# Design review: a minibinder for the pyridoxal phosphate homeostasis protein

This site on the pyridoxal phosphate homeostasis protein of Corynebacterium glutamicum mixes hydrophobic side chains on strands and helices with loops rich in charges and backbone polar groups. The chemical problem is to cover the greasy surface without leaving its polar neighbours buried and unpaired.

The target sequence is: MQARIDATLNEHNRPEGSVRLLPVTKFHPVEDIKILQEFGVTAVGENREQEARAKALELPDMDFHMIGQIQSKKANSIARWAAAVHSVDSEKIAEALGRGVALALDRGDRTSDELPCFIQLSLDGDPSRGGTPLSQVTQLADCISDTTHLRFEGLMCVPPLGWGPEKAFSQARDVLSGLEEHFDRSLEFSAGMSGDLVAAIKHGSTIVRVGTEILGNRPLA

The starting design, a helical minibinder of 78 residues, is: SDADMSPEDREAKRAVEEEEAENTPAEDKEKIRLYYEMLMTITNMPPDHELVERLWRKFIAADTIPEMAAVLAEARAQ

In silico complex, binder last:
Amino acid sequence: MQARIDATLNEHNRPEGSVRLLPVTKFHPVEDIKILQEFGVTAVGENREQEARAKALELPDMDFHMIGQIQSKKANSIARWAAAVHSVDSEKIAEALGRGVALALDRGDRTSDELPCFIQLSLDGDPSRGGTPLSQVTQLADCISDTTHLRFEGLMCVPPLGWGPEKAFSQARDVLSGLEEHFDRSLEFSAGMSGDLVAAIKHGSTIVRVGTEILGNRPLA
Amino acid sequence: SDADMSPEDREAKRAVEEEEAENTPAEDKEKIRLYYEMLMTITNMPPDHELVERLWRKFIAADTIPEMAAVLAEARAQ
């Protein structure tokens, strides 16, 4: 199901409102991810580098997306296995990832010469929660676009504490629309989780990150 | 180790471990299938966001395979 849907959406000019599902597999064993592969899932999201790296090594045909916060000291390791990163929030992180991809290619740890990158937004400006302040987003997008081995893919949004999801996704969509004009191309919008996915889809999400409900709360093997 | 996790992540991990004995493997596989089918159904529906939200909320509130399947069938009939 998912693989057929992904191919259709990617190859036939996706209609407005088309959405890709990214199952979040944190805390689930690789056996659960193999069951998702049986259903045609080709990509999953992971929050922690060490857990994701171990799973990616065991399942080289599955695309693993890093959706959790990135420490710069882990950039080389993330670049070895990540099919995409949803959490870039500084030029330092972007540049470290670019160098990491170059190193991974030289060592034969990676075959793809580009790493799709989403900028994580900080809509409320709280520095303790990560993310990119709105005033810095275009500059960071340009940095990613100018960094060898990176591709600027779009924005990721997690609503701030105390915000309704409609407010957050509407503002994030406005920022994304400005970037689409700036780059003169469509961009991806990683927004929405199980509890607010309908609001995210309403406001133009192209990727929803669905968590433990899809896997249940136990291993399937 | 659990010490490297946020409190929210540690609680989520504990919940997964505590639910391991509640379903058989076949039941878990069927719930995953229904979940994927429901998501694909509502993301491809015409943009009646109030209806989509009601169906999605009804689906995630369902606790059993027959309940989940009934909501999926309702969504497909739209």

All structures and outcomes here come from computed predictions of the interface, not from measured affinities. Each variant is made from, and compared with, the baseline, meaning the best design up to that point.

## Binder helix 2 and its neighbours

The first variant combines K29R, H49P and R57Q, and predicted binding is essentially unchanged. The change on binder helix 2 keeps a positive charge, while those on helix 3 add a rigid proline and remove a charge. Neither this variant nor the start can be placed reliably on the target, so there are no contacts to compare. The start remains the baseline.

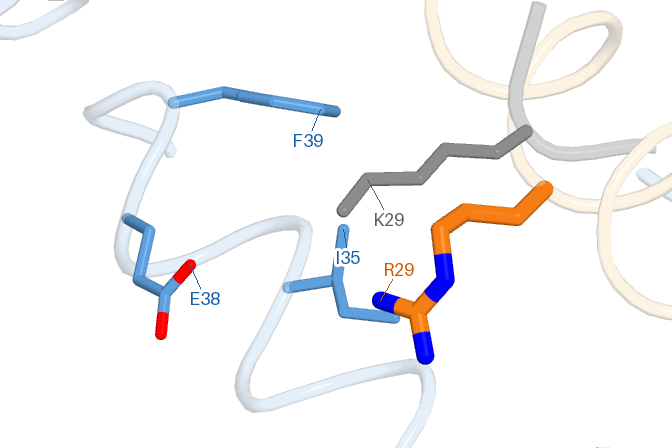
K29R is shown with target I35, E38 and F39; in all close-ups the old side chain is gray, the new one orange and the target's residues blue. Each close-up shows one of several predicted models, with close polar atoms joined by dashes; the discussion ignores those that don't recur across predictions.

With Y35F, L39G and T43I, all on helix 2, the binder is predicted to bind far more tightly, and this becomes the baseline. It now has a well-defined position. Binder F35 lies against target V210, G211 and T212, binder G39 grazes target L21, and binder I43 meets target V19, R20, L21 and I201. Shedding hydroxyl groups and bulk plausibly lets the helix settle onto a largely nonpolar surface, though no single change can take the credit.

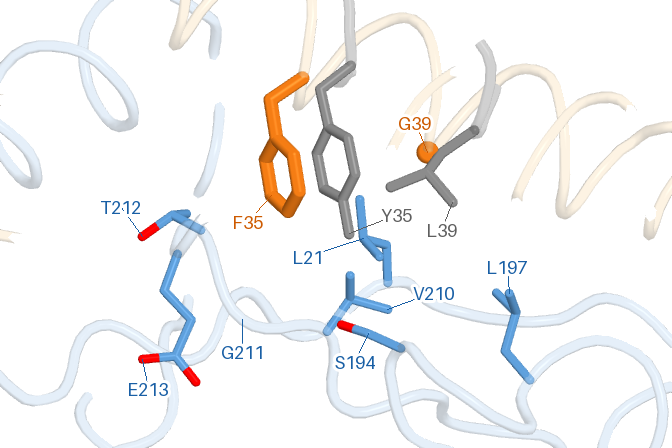
Y35F and L39G are shown with target L21, V210, G211 and T212.

E20H with I32L improves predicted binding, and both are carried forward. On helix 1, binder E20 sits close to the like charge of target D32; histidine offers it a hydrogen bond instead and stays against target P29. On helix 2, leucine keeps the isoleucine's contacts with target D32, I35 and L36 and also reaches L215. Relief of repulsion and a better hydrophobic fit may both contribute.

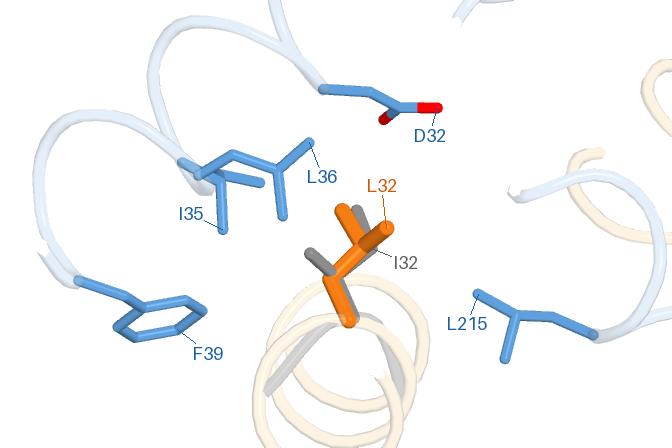
I32L is shown among target D32, I35, L36 and L215.

## The target's F27 loop and central strands

V16S, E19L and M40Q together leave predicted binding about the same, and the baseline stands. On helix 1, binder S16 gives up the valine's contacts with target H28 and E213 but hydrogen-bonds to the backbone of target F27, while position 19 moves from target G216 to L215. On helix 2, Q40 only brushes target L21, which methionine rests against. New salt bridges to target R48 and R218 may offset the lost packing.

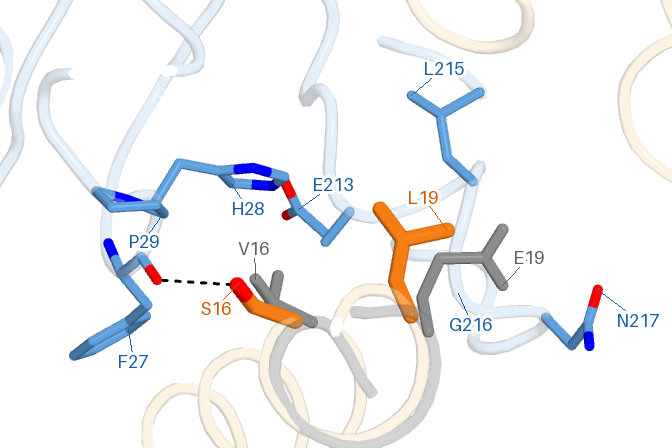
V16S and E19L appear with target F27, H28, E213, L215 and G216.

The variant carrying P25G and G39V on helix 2 is predicted to bind more weakly and is set aside. Binder position 25 has no lasting target contact in either form. Valine engages target L21 more fully than glycine does, but binder K29 loses target F39 and binder L32 loses target L36. The added bulk may push the helix out of position, or glycine at 25 may loosen it.

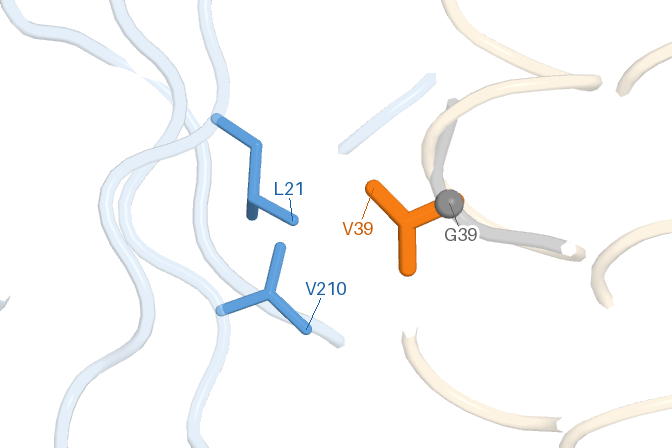
G39V is shown beside target L21 and V210.

K29M, I43W and I60E reduce predicted binding sharply and are not kept. The variant has no reliable placement, so only the old contacts offer clues. Methionine cannot make the salt bridge from binder K29 to target E38, tryptophan may be too large for the spot by target V19 and L21, and glutamate puts a charge on helix 3 where isoleucine skims target S194 and I214. Any of these could be responsible.

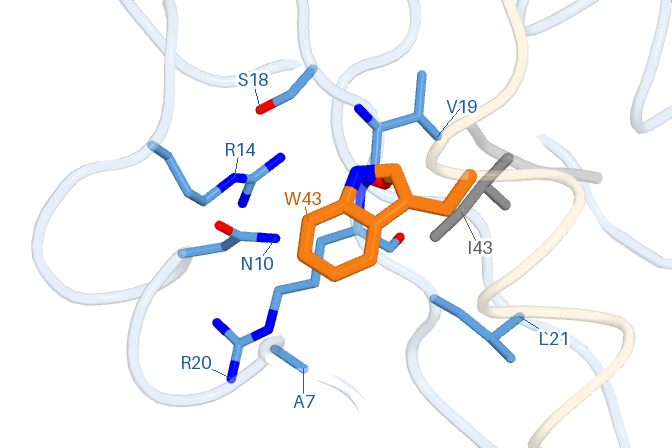
I43W is shown with target residues including V19, R20 and L21.

Predicted binding is reduced with K13F, R33Y and F35Y, so the baseline is retained. Binder position 13, on helix 1, stays against target F27. On helix 2, Y33 keeps target F39 and adds a hydrogen bond to target R4, while Y35 keeps most of the phenylalanine's contacts and hydrogen-bonds to the backbone of target V210. The contacts do not clearly explain the loss, although a buried hydroxyl may not repay the cost of leaving water.

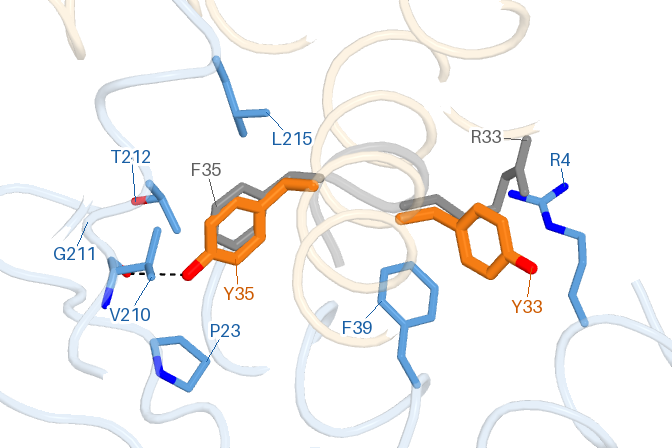
F35Y and R33Y appear with target R4, P23, F39 and V210.

With R33L and P47V, the binder is predicted to bind more weakly, and neither change is kept. Leucine still meets target F39, but valine in the loop after helix 2 loses the proline's contacts with target I201 and K202. The salt bridge from binder K29 to target E38 also disappears. The proline may both shape this loop and supply packing, though its effect cannot be separated from that of the arginine.

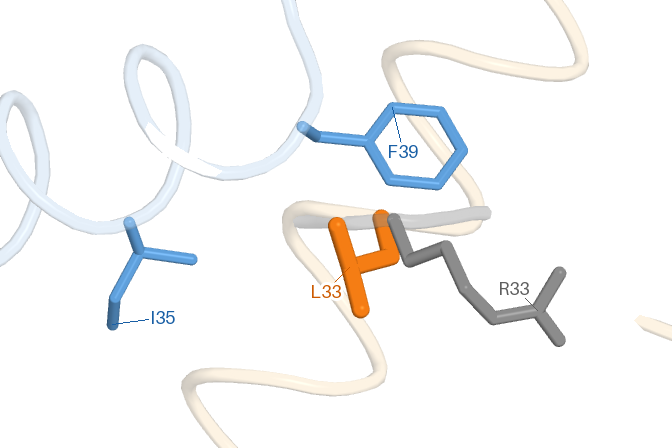
R33L is shown next to target I35 and F39.

Combining V16A, E19L and F35M reduces predicted binding, and the baseline stays. Binder A16 keeps target F27 and H28 but loses E213, and binder L19 makes only glancing contacts. Methionine at 35 retains target T212, I214 and L215 while letting go of P23, V210 and G211. Thinner packing on helices 1 and 2 at once is a possible cause.

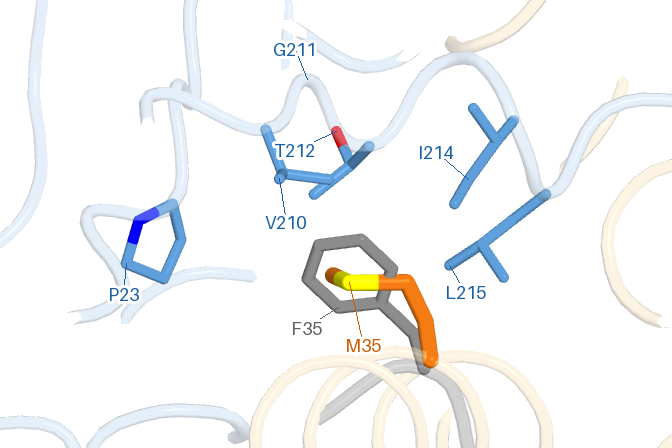
F35M is shown with target P23, V210, G211, T212, I214 and L215.

When F35M is paired with M40Q, predicted binding is about unchanged, and neither is adopted. Binder M35 keeps only target I214 and L215, and binder Q40 draws back from target L21. Elsewhere, binder V16 gains target T212 and binder E22 forms a salt bridge with target R218. These gains may compensate, and the result argues against blaming methionine alone for the previous outcome.

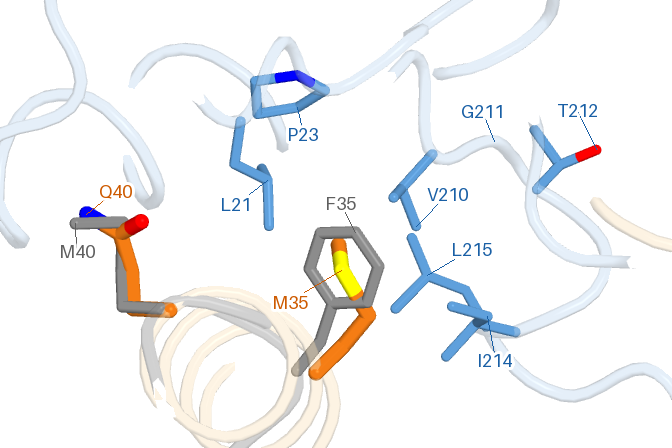
F35M and M40Q appear with target L21, V210, I214 and L215.

## The target's helices around the central strands

The variant with D28V, K29R and H49P is predicted to bind slightly more tightly and becomes the baseline. Arginine preserves the lysine's salt bridge to target E38 and its packing against target I35 and F39. Binder V28 on helix 2 and P49 on helix 3 lightly touch target D32 and V198 respectively, where their predecessors have no steady contact, and binder I60 settles against target I214. Removing an acid near target D32 may help.

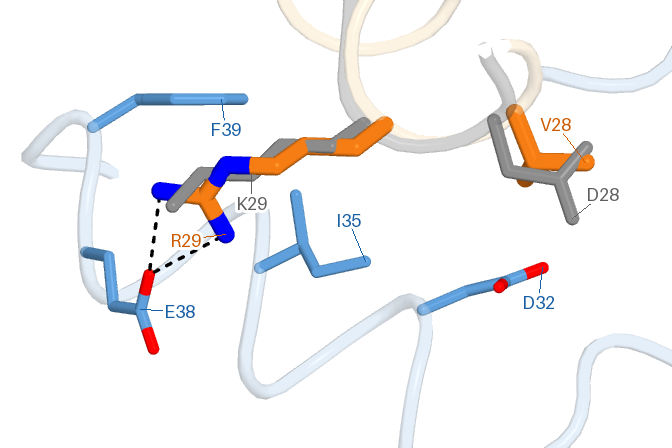
K29R and D28V are shown with target D32, I35, E38 and F39.

A12E with F35M makes no clear difference to predicted binding and is not carried forward. On helix 1, alanine lies against target F27 and E213; glutamate keeps F27, reaches target L220, forms a salt bridge with K26 and hydrogen-bonds to T212. The binder shifts, and its M35 lacks the ring's contacts with target P23 and V210 through T212. Polar gains appear to balance lost packing.

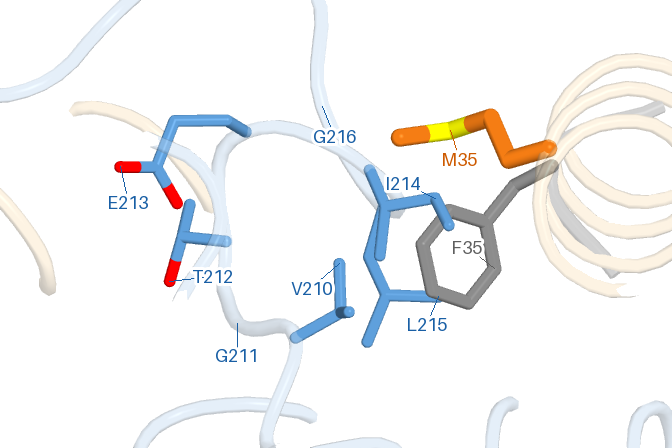
F35M is shown along the target stretch from V210 to G216.

For F35W, E53I and D63N, predicted binding stays level, and the baseline holds. The tryptophan reaches target L21 and L36, loses L215, and hydrogen-bonds to the backbone of target G211. Binder position 53 on helix 3 stays against target V198, while loop position 63 trades target N217 for faint contact with R218 and P219. A larger ring seems to fit at 35, although binder I43 loses target V19 and R20 in this variant.

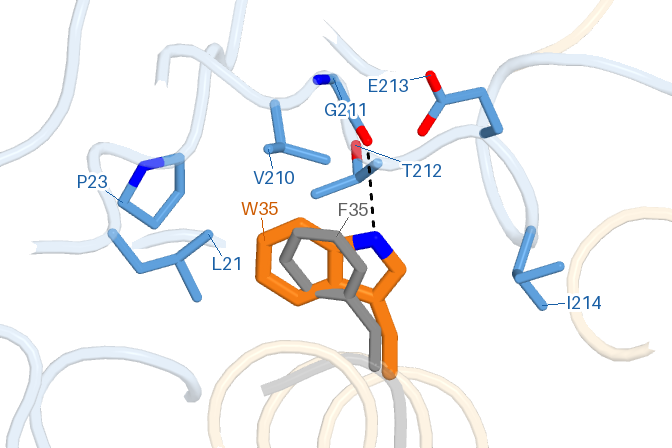
F35W is shown among target L21, P23, V210, G211 and I214.

E19Y, I43M and W56D give a variant predicted to bind far more weakly, and it is dropped. Binder Y19 rests against target L215, and binder M43 keeps target V19, R20 and L21 while adding V208. On helix 3, W56 covers target L197, V210 and I214 and hydrogen-bonds to the backbone of S194, whereas aspartate scarcely reaches S194 and L197. Replacing a large ring with a small acid on a hydrophobic patch is the likeliest cause, but it is not isolated.

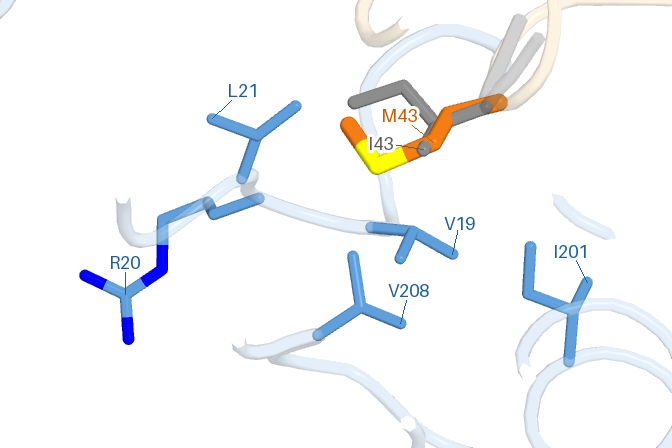
I43M appears with target V19, R20, L21, I201 and V208.

Predicted binding is effectively unchanged by D2Y, E19Q and F35K, and none is kept. Binder position 2, in the opening loop, has no stable contact either way, and position 19 remains only loosely engaged. Lysine at 35 leaves target P23 and V210 through T212, lies along I214, L215 and G216, and hydrogen-bonds to the backbone of the latter two. Its flexible chain may supply some packing while finding polar partners for its charge.

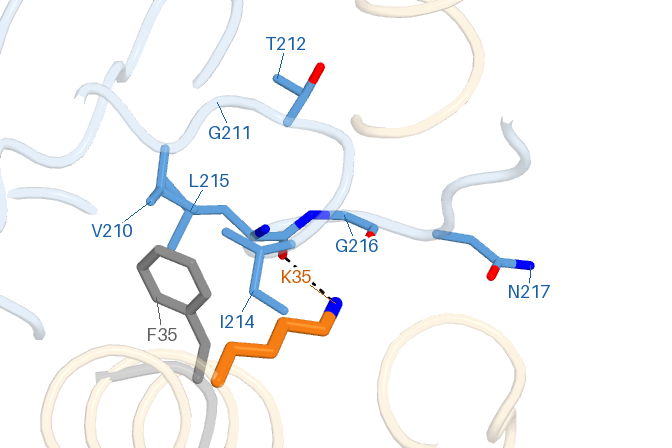
F35K is shown with target V210, I214, L215 and G216.

The helix 3 changes E53Y and R57Q leave predicted binding much as it is, so the baseline remains. Tyrosine makes less contact with target V198 than glutamate does, and glutamine loses the arginine's hydrogen bond to the backbone of target G195. The binder shifts, and its S1 and D2 make polar contacts with target R48, which may make up the difference.

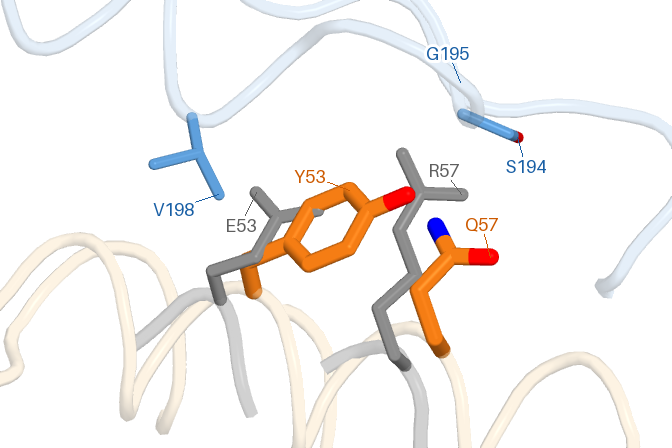
E53Y and R57Q are shown beside target S194, G195 and V198.

D9S with W56Y reduces predicted binding, and both are set aside. On helix 1, serine loses the aspartate's salt bridge to target K26 and most of its contact with F27. Tyrosine hydrogen-bonds to target S194 and E213 and keeps L197, but lacks the tryptophan's reach to V210 and I214. The binder shifts and its F35 loses some packing, so either change could be weakening an anchor.

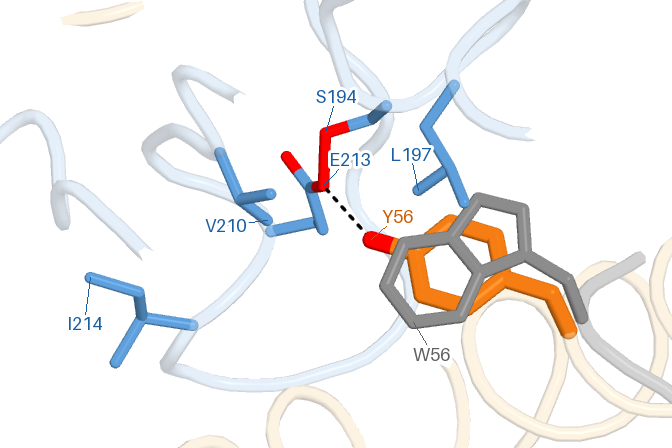
W56Y appears with target S194, L197, V210, E213 and I214.

## The rim around target D32 and L215

With E19L and D63R, predicted binding is slightly improved, giving a new baseline. Leucine rests against target L215, which glutamate only skims, and binder I43 regains target I201. Arginine at 63 has less contact with target N217 than aspartate does. A nonpolar partner for L215 is chemically reasonable, but E19L also appears in variants with unchanged or reduced predicted binding, so any benefit is probably small or dependent on context.

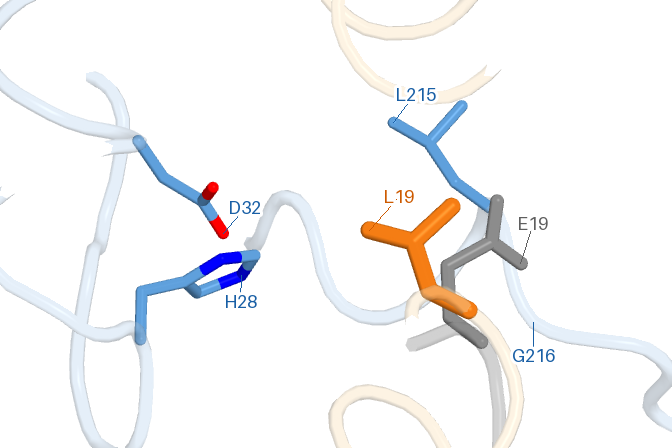
E19L is shown with target H28, D32, L215 and G216.

The variant bearing E11W, A12E and L32K is predicted to bind more weakly and is not adopted. Binder position 11 on helix 1 only brushes target R218 in either form. Binder E12 gains a salt bridge to target K26 but sits near the like charge of target E213. Binder K32 bonds with target D32 and H28, yet brings a charge alongside target I35, L36 and L215. Repulsion or charge burial may outweigh the new bonds, though A12E is tolerated when paired with F35M.

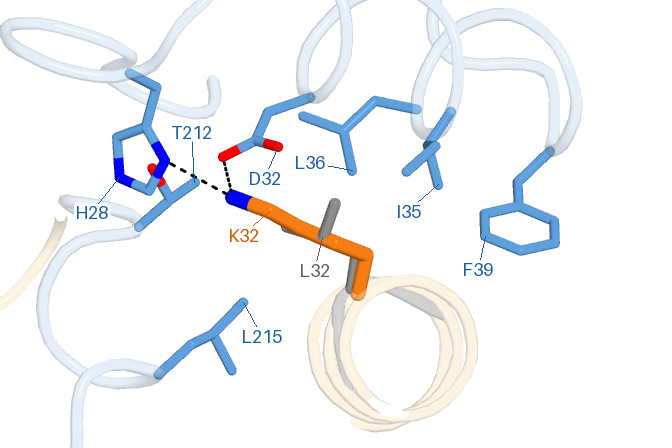
L32K is shown among target H28, D32, I35, L36 and L215.

## The interface as a whole

The best design carries E19L, H49P, D63R, D28V, K29R, E20H, I32L, Y35F, L39G and T43I. It has a confidently modelled interface and is predicted to bind far more tightly than the start.

Its sequence is: SDADMSPEDREAKRAVEELHAENTPAEVREKLRLFYEMGMTIINMPPDPELVERLWRKFIAARTIPEMAAVLAEARAQ

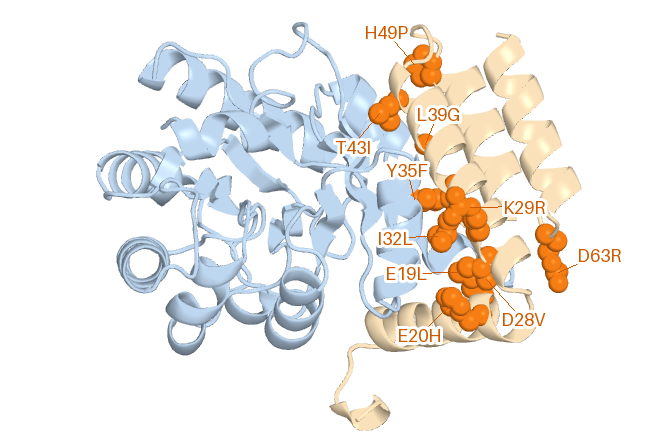
The whole final complex is shown with the target pale blue, the binder pale orange and the side chains that differ from the start as orange spheres.

The predictions favor a hydrophobic face on binder helix 2: leucine at 32 against target I35 and L36, glycine at 39 over target L21, and isoleucine at 43 by target V19 and L21. Phenylalanine at 35 packs broadly, but methionine, tryptophan and lysine each appear there without predicted loss. On helix 3, the predictions favor tryptophan at 56, which combines a backbone hydrogen bond with cover for target L197, V210 and I214.

Around this core, they favor complementary polar partners: binder D9 for target K26, binder H20 for target D32, and a basic residue at 29 for target E38. Helix 1 also surrounds target F27, notably through binder A12, K13 and V16.

Because the changes come in groups, the cautions are inferences. The predictions lean against extra bulk at binder positions 39 and 43, tyrosine at 35, a charge at 32, a smaller or acidic residue at 56, replacement of R33 or P47, and acids close to target D32 or E213. They favor preserving the hydrophobic fit over adding hydrogen bonds or salt bridges at its expense.